The target was a DUF403 domain-containing protein from Agreia.

Target sequence: MVKRYVDAIPLGSSCVPRFLVNDLARYWRQLAVDYQAKSESGAPSSLRRLKLIGPRKFTYASSVLPLLTLDLRGLDKDQLVDTIVDTFLLPPSLRFLREVEYLVSTGASVDTAGQALRAVRAVDAFNGLLSDGEWRLLIGKEQSREEAEKLKEFAEARELARELQAALDEIFFSPKLEALTRKYLVF

Starting minibinder sequence: MLNENFISFMERIAKSISGGDLSEESKELLERYKKKLKEKNLSEKELEEIYLEFLEEFFKIKNKQQ

Structure prediction before any mutation:
Amino acid sequence: MVKRYVDAIPLGSSCVPRFLVNDLARYWRQLAVDYQAKSESGAPSSLRRLKLIGPRKFTYASSVLPLLTLDLRGLDKDQLVDTIVDTFLLPPSLRFLREVEYLVSTGASVDTAGQALRAVRAVDAFNGLLSDGEWRLLIGKEQSREEAEKLKEFAEARELARELQAALDEIFFSPKLEALTRKYLVF
Amino acid sequence: MLNENFISFMERIAKSISGGDLSEESKELLERYKKKLKEKNLSEKELEEIYLEFLEEFFKIKNKQQ
Repeated sequence: MVKRYVDAIPLGSSCVPRFLVNDLARYWRQLAVDYQAKSESGAPSSLRRLKLIGPRKFTYASSVLPLLTLDLRGLDKDQLVDTIVDTFLLPPSLRFLREVEYLVSTGASVDTAGQALRAVRAVDAFNGLLSDGEWRLLIGKEQSREEAEKLKEFAEARELARELQAALDEIFFSPKLEALTRKYLVF
Repeated sequence: MLNENFISFMERIAKSISGGDLSEESKELLERYKKKLKEKNLSEKELEEIYLEFLEEFFKIKNKQQ
């Protein structure tokens, strides 16, 4: 699978596997569209919404970040395949932290590492809430989105999602990555 | 081994943040947390937490008046 995307990189273009980045970005946007459509039909629960803005967003970010940094690494096509495979064998949080280490080691602000810590702390706390059976039951009991969103428990999760988003914004729109983020329409 | 990945990243990020020259306090912190990562029966989550704690303590050292 990865080899197909690398082989599709146009000659003389950057090292970024453009079609893979575009496929991930389209998939991410499609998830958001599908959620909105189901919410308007009355189908989705508040729990599904929370998963989108927290752990699914982090999974997406941890998948696209290593692909953006490939352009910075200056690898040939064979090195690209090996690098992508080795990277995606890692769990999402370790993969994310690995790429942030690369960014800092190649000149990104030390604040980038601080924002990565912020992001992983937020998603870990978010996943902790999602794993709490009593917390999930409280959120899942509500018949309407409006009633669920009034709960203190929902506000807690929403704040963690805001922390995650803020940290991701600082990383992806940092001076080192902003041009790549915009060029490939990642966010 | 997953813990070996965390050890490697911990070493690399510490050097990157310090510009390659670790203070003695930072070296002692690094060795203490590397030992923690080598403990038996650590889950992925426990390894991640050790790494994140290291970064927090390392930033505290870095942020002292220099």

All structures and binding outcomes described here were computed predictions, and none was measured.

The first variant changed the binder's glutamate 56 to glycine, and the calculation strongly disfavored it. In the starting design, Glu56 lay on the third helix, resting against the target's Leu117 and forming a salt bridge with Arg121. The variant could not be placed on the target with confidence. Glycine has no side chain to make either contact, and its flexibility may also have weakened the helix.

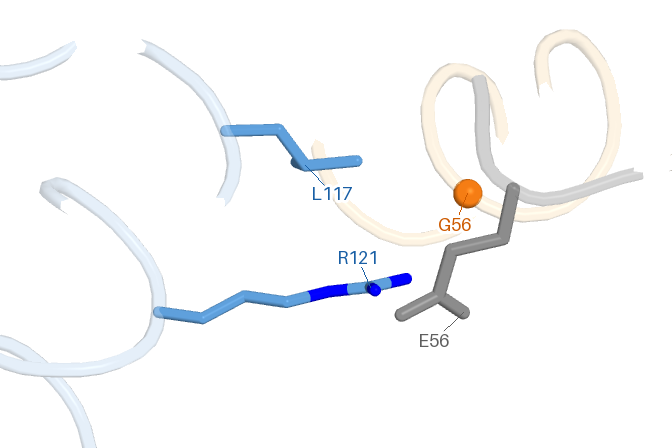
Glutamate 56 to glycine near the target's Leu117 and Arg121, with the old side chain in gray, the new residue in orange and target residues in blue. These views use one predicted model apiece and draw its polar contacts as dashes; only those that persist from model to model count as bonds in the text.

Changing isoleucine 13 to leucine, on the binder's first helix, was predicted to diminish binding. Ile13 had packed against the target's Glu101 and Val104, whereas the leucine variant had no reliable modelled position. The two side chains are equally large and both nonpolar, but they branch at different carbons, so shape probably mattered here. The starting design remained the baseline.

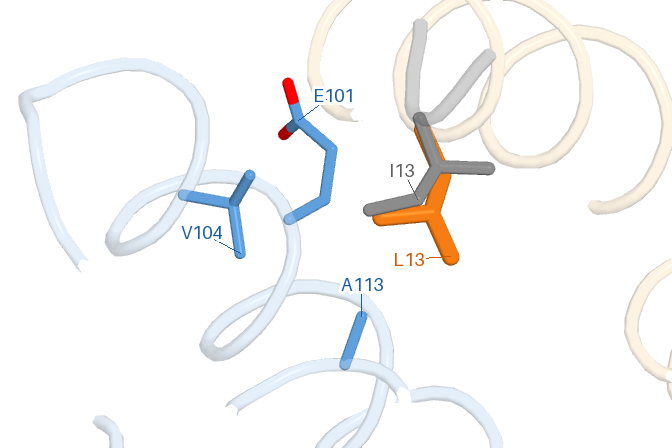
Isoleucine 13 to leucine, shown with the target's Glu101, Val104 and Ala113.

Computed binding went down sharply with the substitution of glutamate 49 to alanine. This residue on the binder's third helix had formed a salt bridge with the target's Arg121, and without it no dependable complex emerged. Alanine suits helices well, which suggested that the trouble lay in the missing charge and reach.

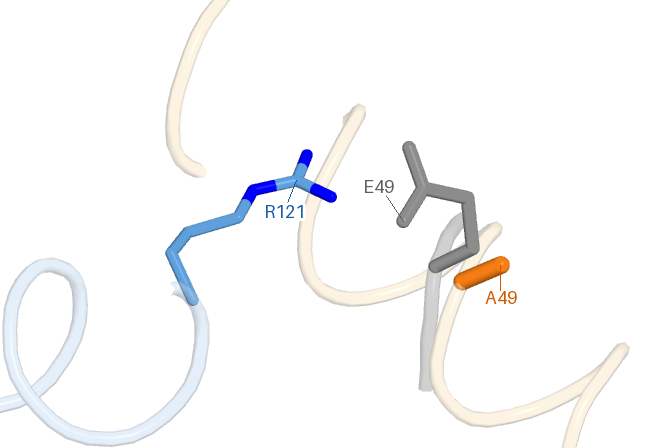
Glutamate 49 to alanine, beside the target's Arg121.

At the same position, glutamate 49 to glutamine gave a predicted loss, though a smaller one than alanine had. The binding arrangement was again uncertain. Glutamine keeps glutamate's length and can form hydrogen bonds, which may have softened the loss, but a neutral amide cannot form a salt bridge with Arg121.

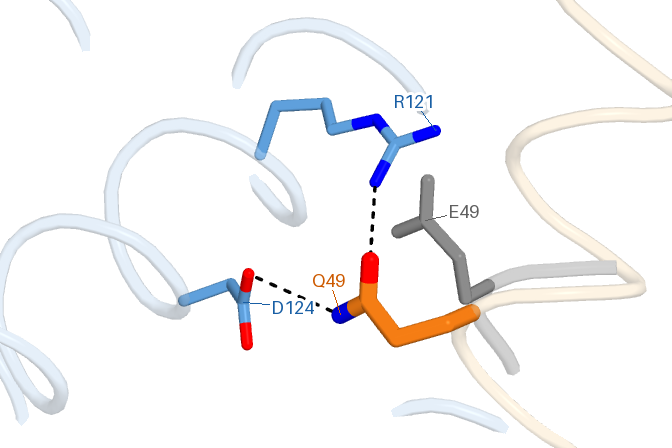
Glutamate 49 to glutamine, with the target's Arg121 and Asp124.

The substitution of leucine 55 to asparagine was expected to hurt binding badly. Leu55, on the binder's third helix, had only grazed the target's Leu117, and the variant yielded no trustworthy placement. So light a contact did not explain so large an effect. The leucine may have helped hold the binder's own helices together, a job poorly suited to a short polar side chain.

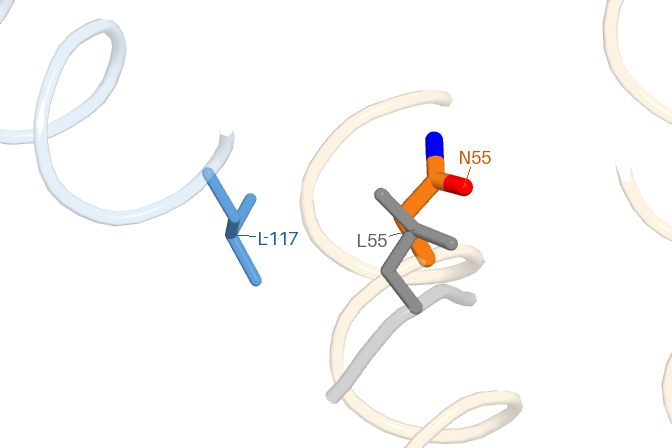
Leucine 55 to asparagine, next to the target's Leu117.

Changing phenylalanine 6 to leucine left computed binding essentially unchanged. On the binder's first helix, leucine leaned on the target's Leu94 as phenylalanine had. Nearby, the binder's Glu48 gained contact with Leu94 while its Phe9 lost it. A nonpolar side chain apparently served here without needing to be aromatic, but with no advantage to leucine, the baseline kept Phe6.

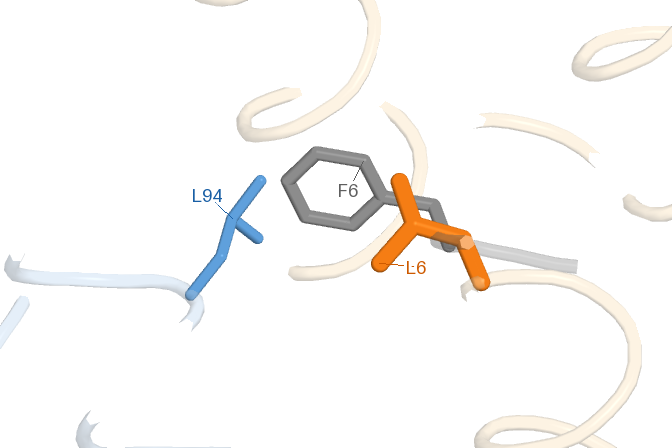
Phenylalanine 6 to leucine, alongside the target's Leu94.

A large predicted loss followed the substitution of isoleucine 13 to glutamine. The packing of Ile13 against the target's Glu101 and Val104 gave way to a complex that could not be modelled reliably. Glutamine fared worse than leucine had, plausibly because it both altered the shape and brought a polar amide up to the nonpolar Val104.

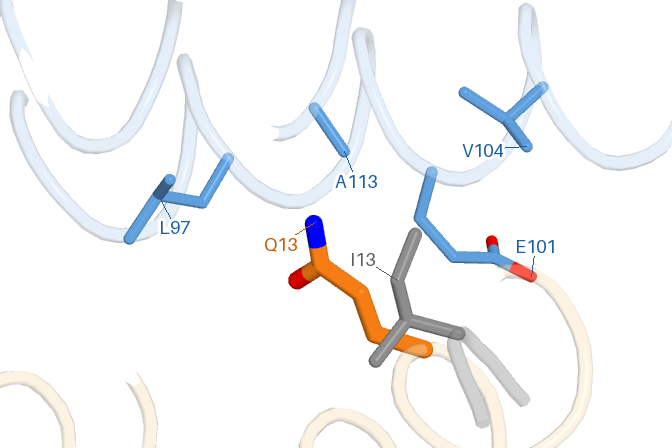
Isoleucine 13 to glutamine, among the target's Leu97, Glu101, Val104 and Ala113.

The variant with phenylalanine 9 to lysine was heavily disfavored by the calculation. From the binder's first helix, Phe9 had lain against the target's Leu94 and Arg98, and with lysine there the binder found no convincing position. The substitution removed a broad nonpolar ring and probably placed a positive charge near that of Arg98, either of which could have been costly.

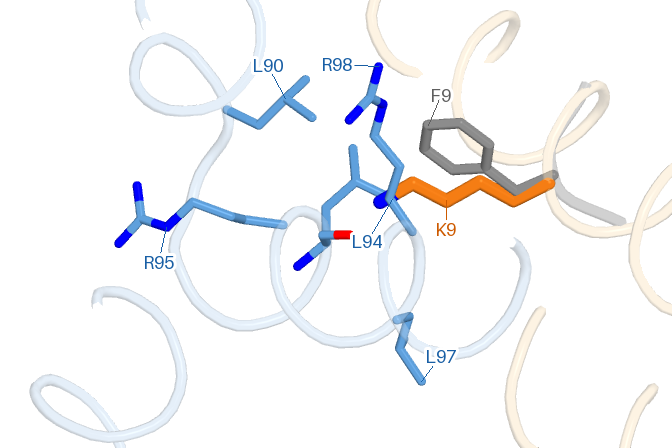
Phenylalanine 9 to lysine, laid onto the earlier design's pose, with the target's Leu90, Leu94, Arg95, Leu97 and Arg98.

Changing glutamate 48 to lysine, on the binder's third helix, was predicted to boost binding greatly. Glu48 had packed against and hydrogen-bonded to the target's Ser93, but it had also sat near the negatively charged Asp124. Lys48 gave up the Ser93 contacts, lay against Val120 and formed a salt bridge with Asp124, displacing the binder's Lys45 from that pairing. Elsewhere, the binder's Leu52 reached the target's Leu97, and its Ser16 traded packing on Ser105 for a hydrogen bond. Turning repulsion into attraction was the likeliest source of the gain, and this variant became the baseline.

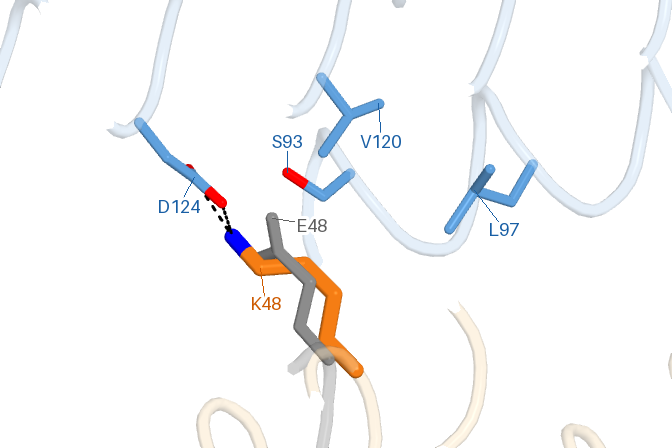
Glutamate 48 to lysine, with the target's Ser93, Leu97, Val120 and Asp124.

On the new baseline, glutamate 49 to phenylalanine sent computed binding steeply down. Glu49 had still been paired with the target's Arg121, and the variant's placement was unresolved. An aromatic ring can stack against arginine, but it did not appear to replace the salt bridge here. Small, polar and aromatic replacements had now all fallen short, pointing to a need for the negative charge.

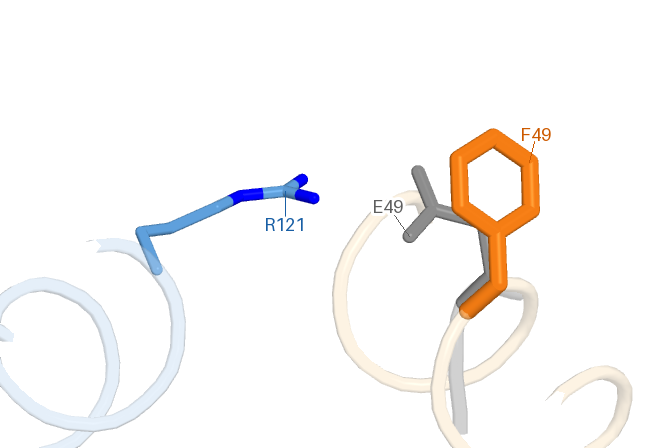
Glutamate 49 to phenylalanine, near the target's Arg121.

The substitution of lysine 48 to asparagine brought a large predicted loss. Lys48 had packed on the target's Val120 and paired with Asp124, while the shorter, neutral asparagine produced no credible complex. Since asparagine carries no charge to repel Asp124, merely avoiding repulsion seemed insufficient. Lysine's positive charge, its long hydrocarbon stem or both probably contributed in their own right.

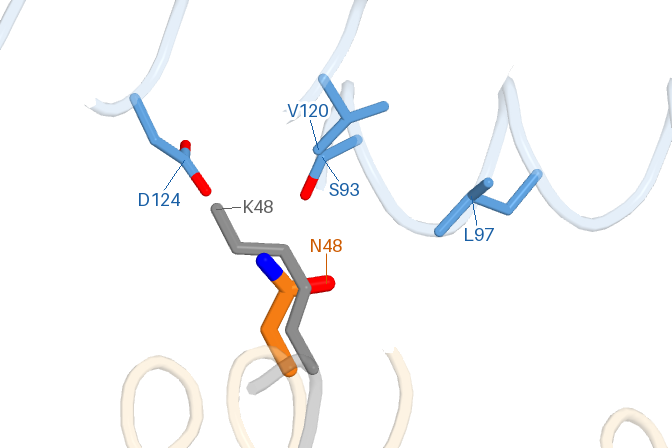
Lysine 48 to asparagine, surrounded by the target's Ser93, Leu97, Val120 and Asp124.

Glutamate 56 to glycine was tried again, now alongside Lys48, and was once more expected to hurt binding severely. Glu56 had retained its packing on the target's Leu117 and its salt bridge with Arg121, and the glycine variant again lacked a reliable placement. The improved pairing with Asp124 evidently could not compensate for losing this side chain.

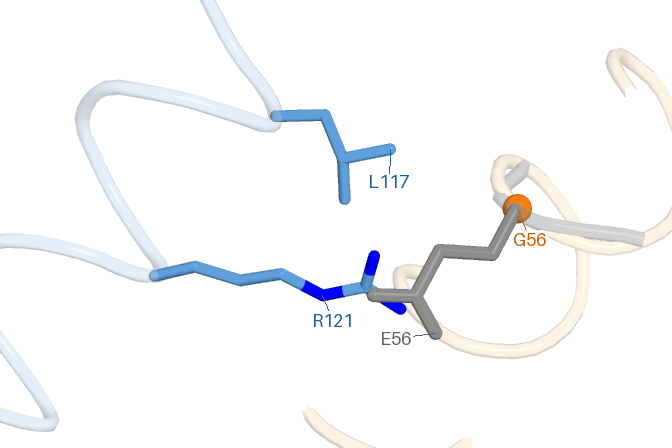
Glutamate 56 to glycine in the Lys48 design, with the target's Leu117 and Arg121.

Changing serine 16 to alanine, on the binder's first helix, was favored by the calculation. Ser16 had touched the target's Val104 and hydrogen-bonded to Ser105. Ala16 kept only the Val104 contact, while the binder's Phe9 gained packing on Glu101. A hydrogen bond that water can readily replace is often worth little, and alanine may have offered both a steadier helix and a better nonpolar partner for valine. Ala16 joined Lys48 in the baseline.

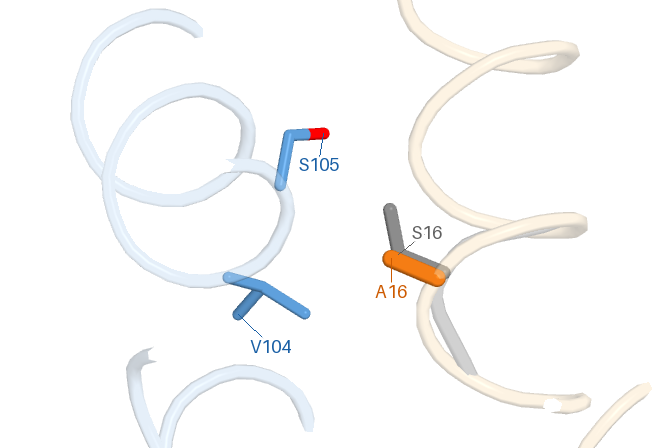
Serine 16 to alanine, beside the target's Val104 and Ser105.

A predicted gain came with phenylalanine 9 to tryptophan. Trp9 packed against the target's Arg98 and Glu101, the same partners Phe9 had in the baseline, while the binder's Lys48 added a hydrogen bond to Ser93 and contact with Leu97. The larger ring may have covered the hydrocarbon portions of Arg98 and Glu101 more fully. Together with the lysine result, this suggested a preference for a broad aromatic surface, and Trp9 was carried forward.

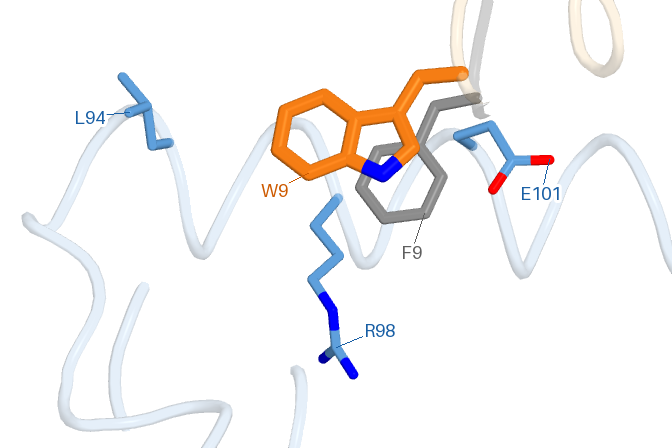
Phenylalanine 9 to tryptophan, with the target's Leu94, Arg98 and Glu101.

The substitution of glutamate 56 to methionine was predicted to diminish binding. Met56 still touched the target's Leu117 and also packed on Arg121, but could not form glutamate's salt bridge. The binder's Glu49 lost its own salt bridge with Arg121, Leu52 lost contact with that arginine, and Lys48 lost its hydrogen bond to Ser93. Methionine cost less than glycine had on earlier baselines, consistent with packing supplying part of what this position needed and charge the rest. Glu56 was retained.

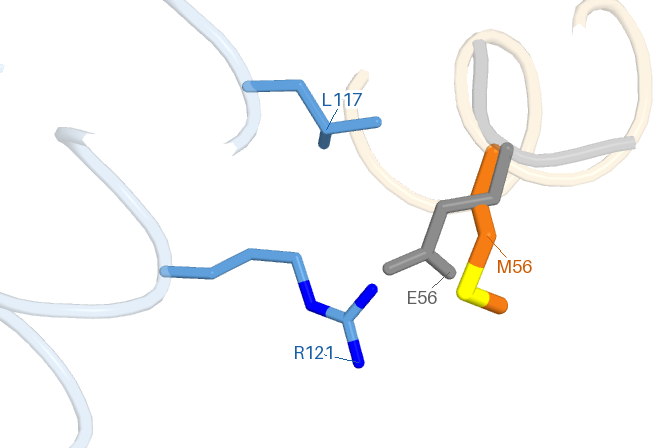
Glutamate 56 to methionine, against the target's Leu117 and Arg121.

The best design overall therefore combined glutamate 48 to lysine, serine 16 to alanine and phenylalanine 9 to tryptophan. Its interface was modelled with confidence, and its predicted binding far exceeded that of the starting design.

Final minibinder sequence: MLNENFISWMERIAKAISGGDLSEESKELLERYKKKLKEKNLSEKELKEIYLEFLEEFFKIKNKQQ

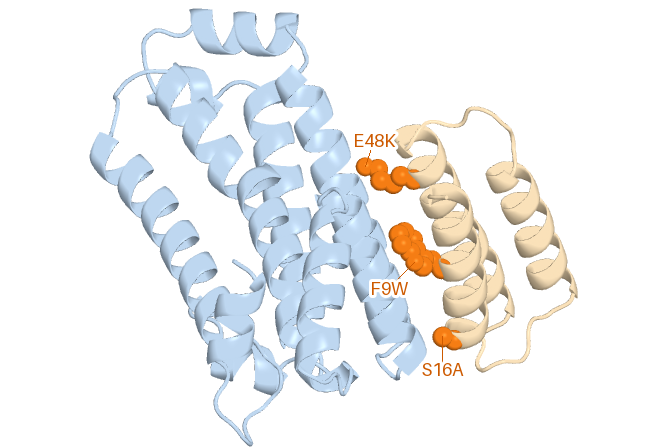
The whole final complex, with the target in pale blue, the binder in pale orange and the side chains that differ from the start as orange spheres.

The predictions favored a binder that covered the target's nonpolar helical surface while matching the charges beside it. On the binder's first helix, that meant a large aromatic at position 9 against Arg98 and Glu101, isoleucine at 13 against Glu101 and Val104, and a small alanine at 16 against Val104. Position 6 accepted either phenylalanine or leucine against Leu94. The binder's Leu2 on Leu94, Ile17 on Val110 and Arg12 paired with Glu101 also contributed contacts, but were never varied.

On the third helix, the calculation favored a long, positive side chain at position 48 for the target's Asp124, glutamates at 49 and 56 for Arg121, and leucine at 55, possibly for the binder's own fold. Untested contacts completed this face: the binder's Glu44 met Pro91 and Leu94, Tyr51 met Leu97, Leu52 lay among Leu97, Leu117, Val120 and Arg121, and Phe59 covered Val110, Ala113 and Gly114.

The predictions argued against an acidic or short neutral residue facing Asp124, against neutralizing either glutamate paired with Arg121, and against the polar or charged replacements tried at binder positions 9, 13 and 55. At position 13, even a nonpolar residue of the same size but a different shape was disfavored.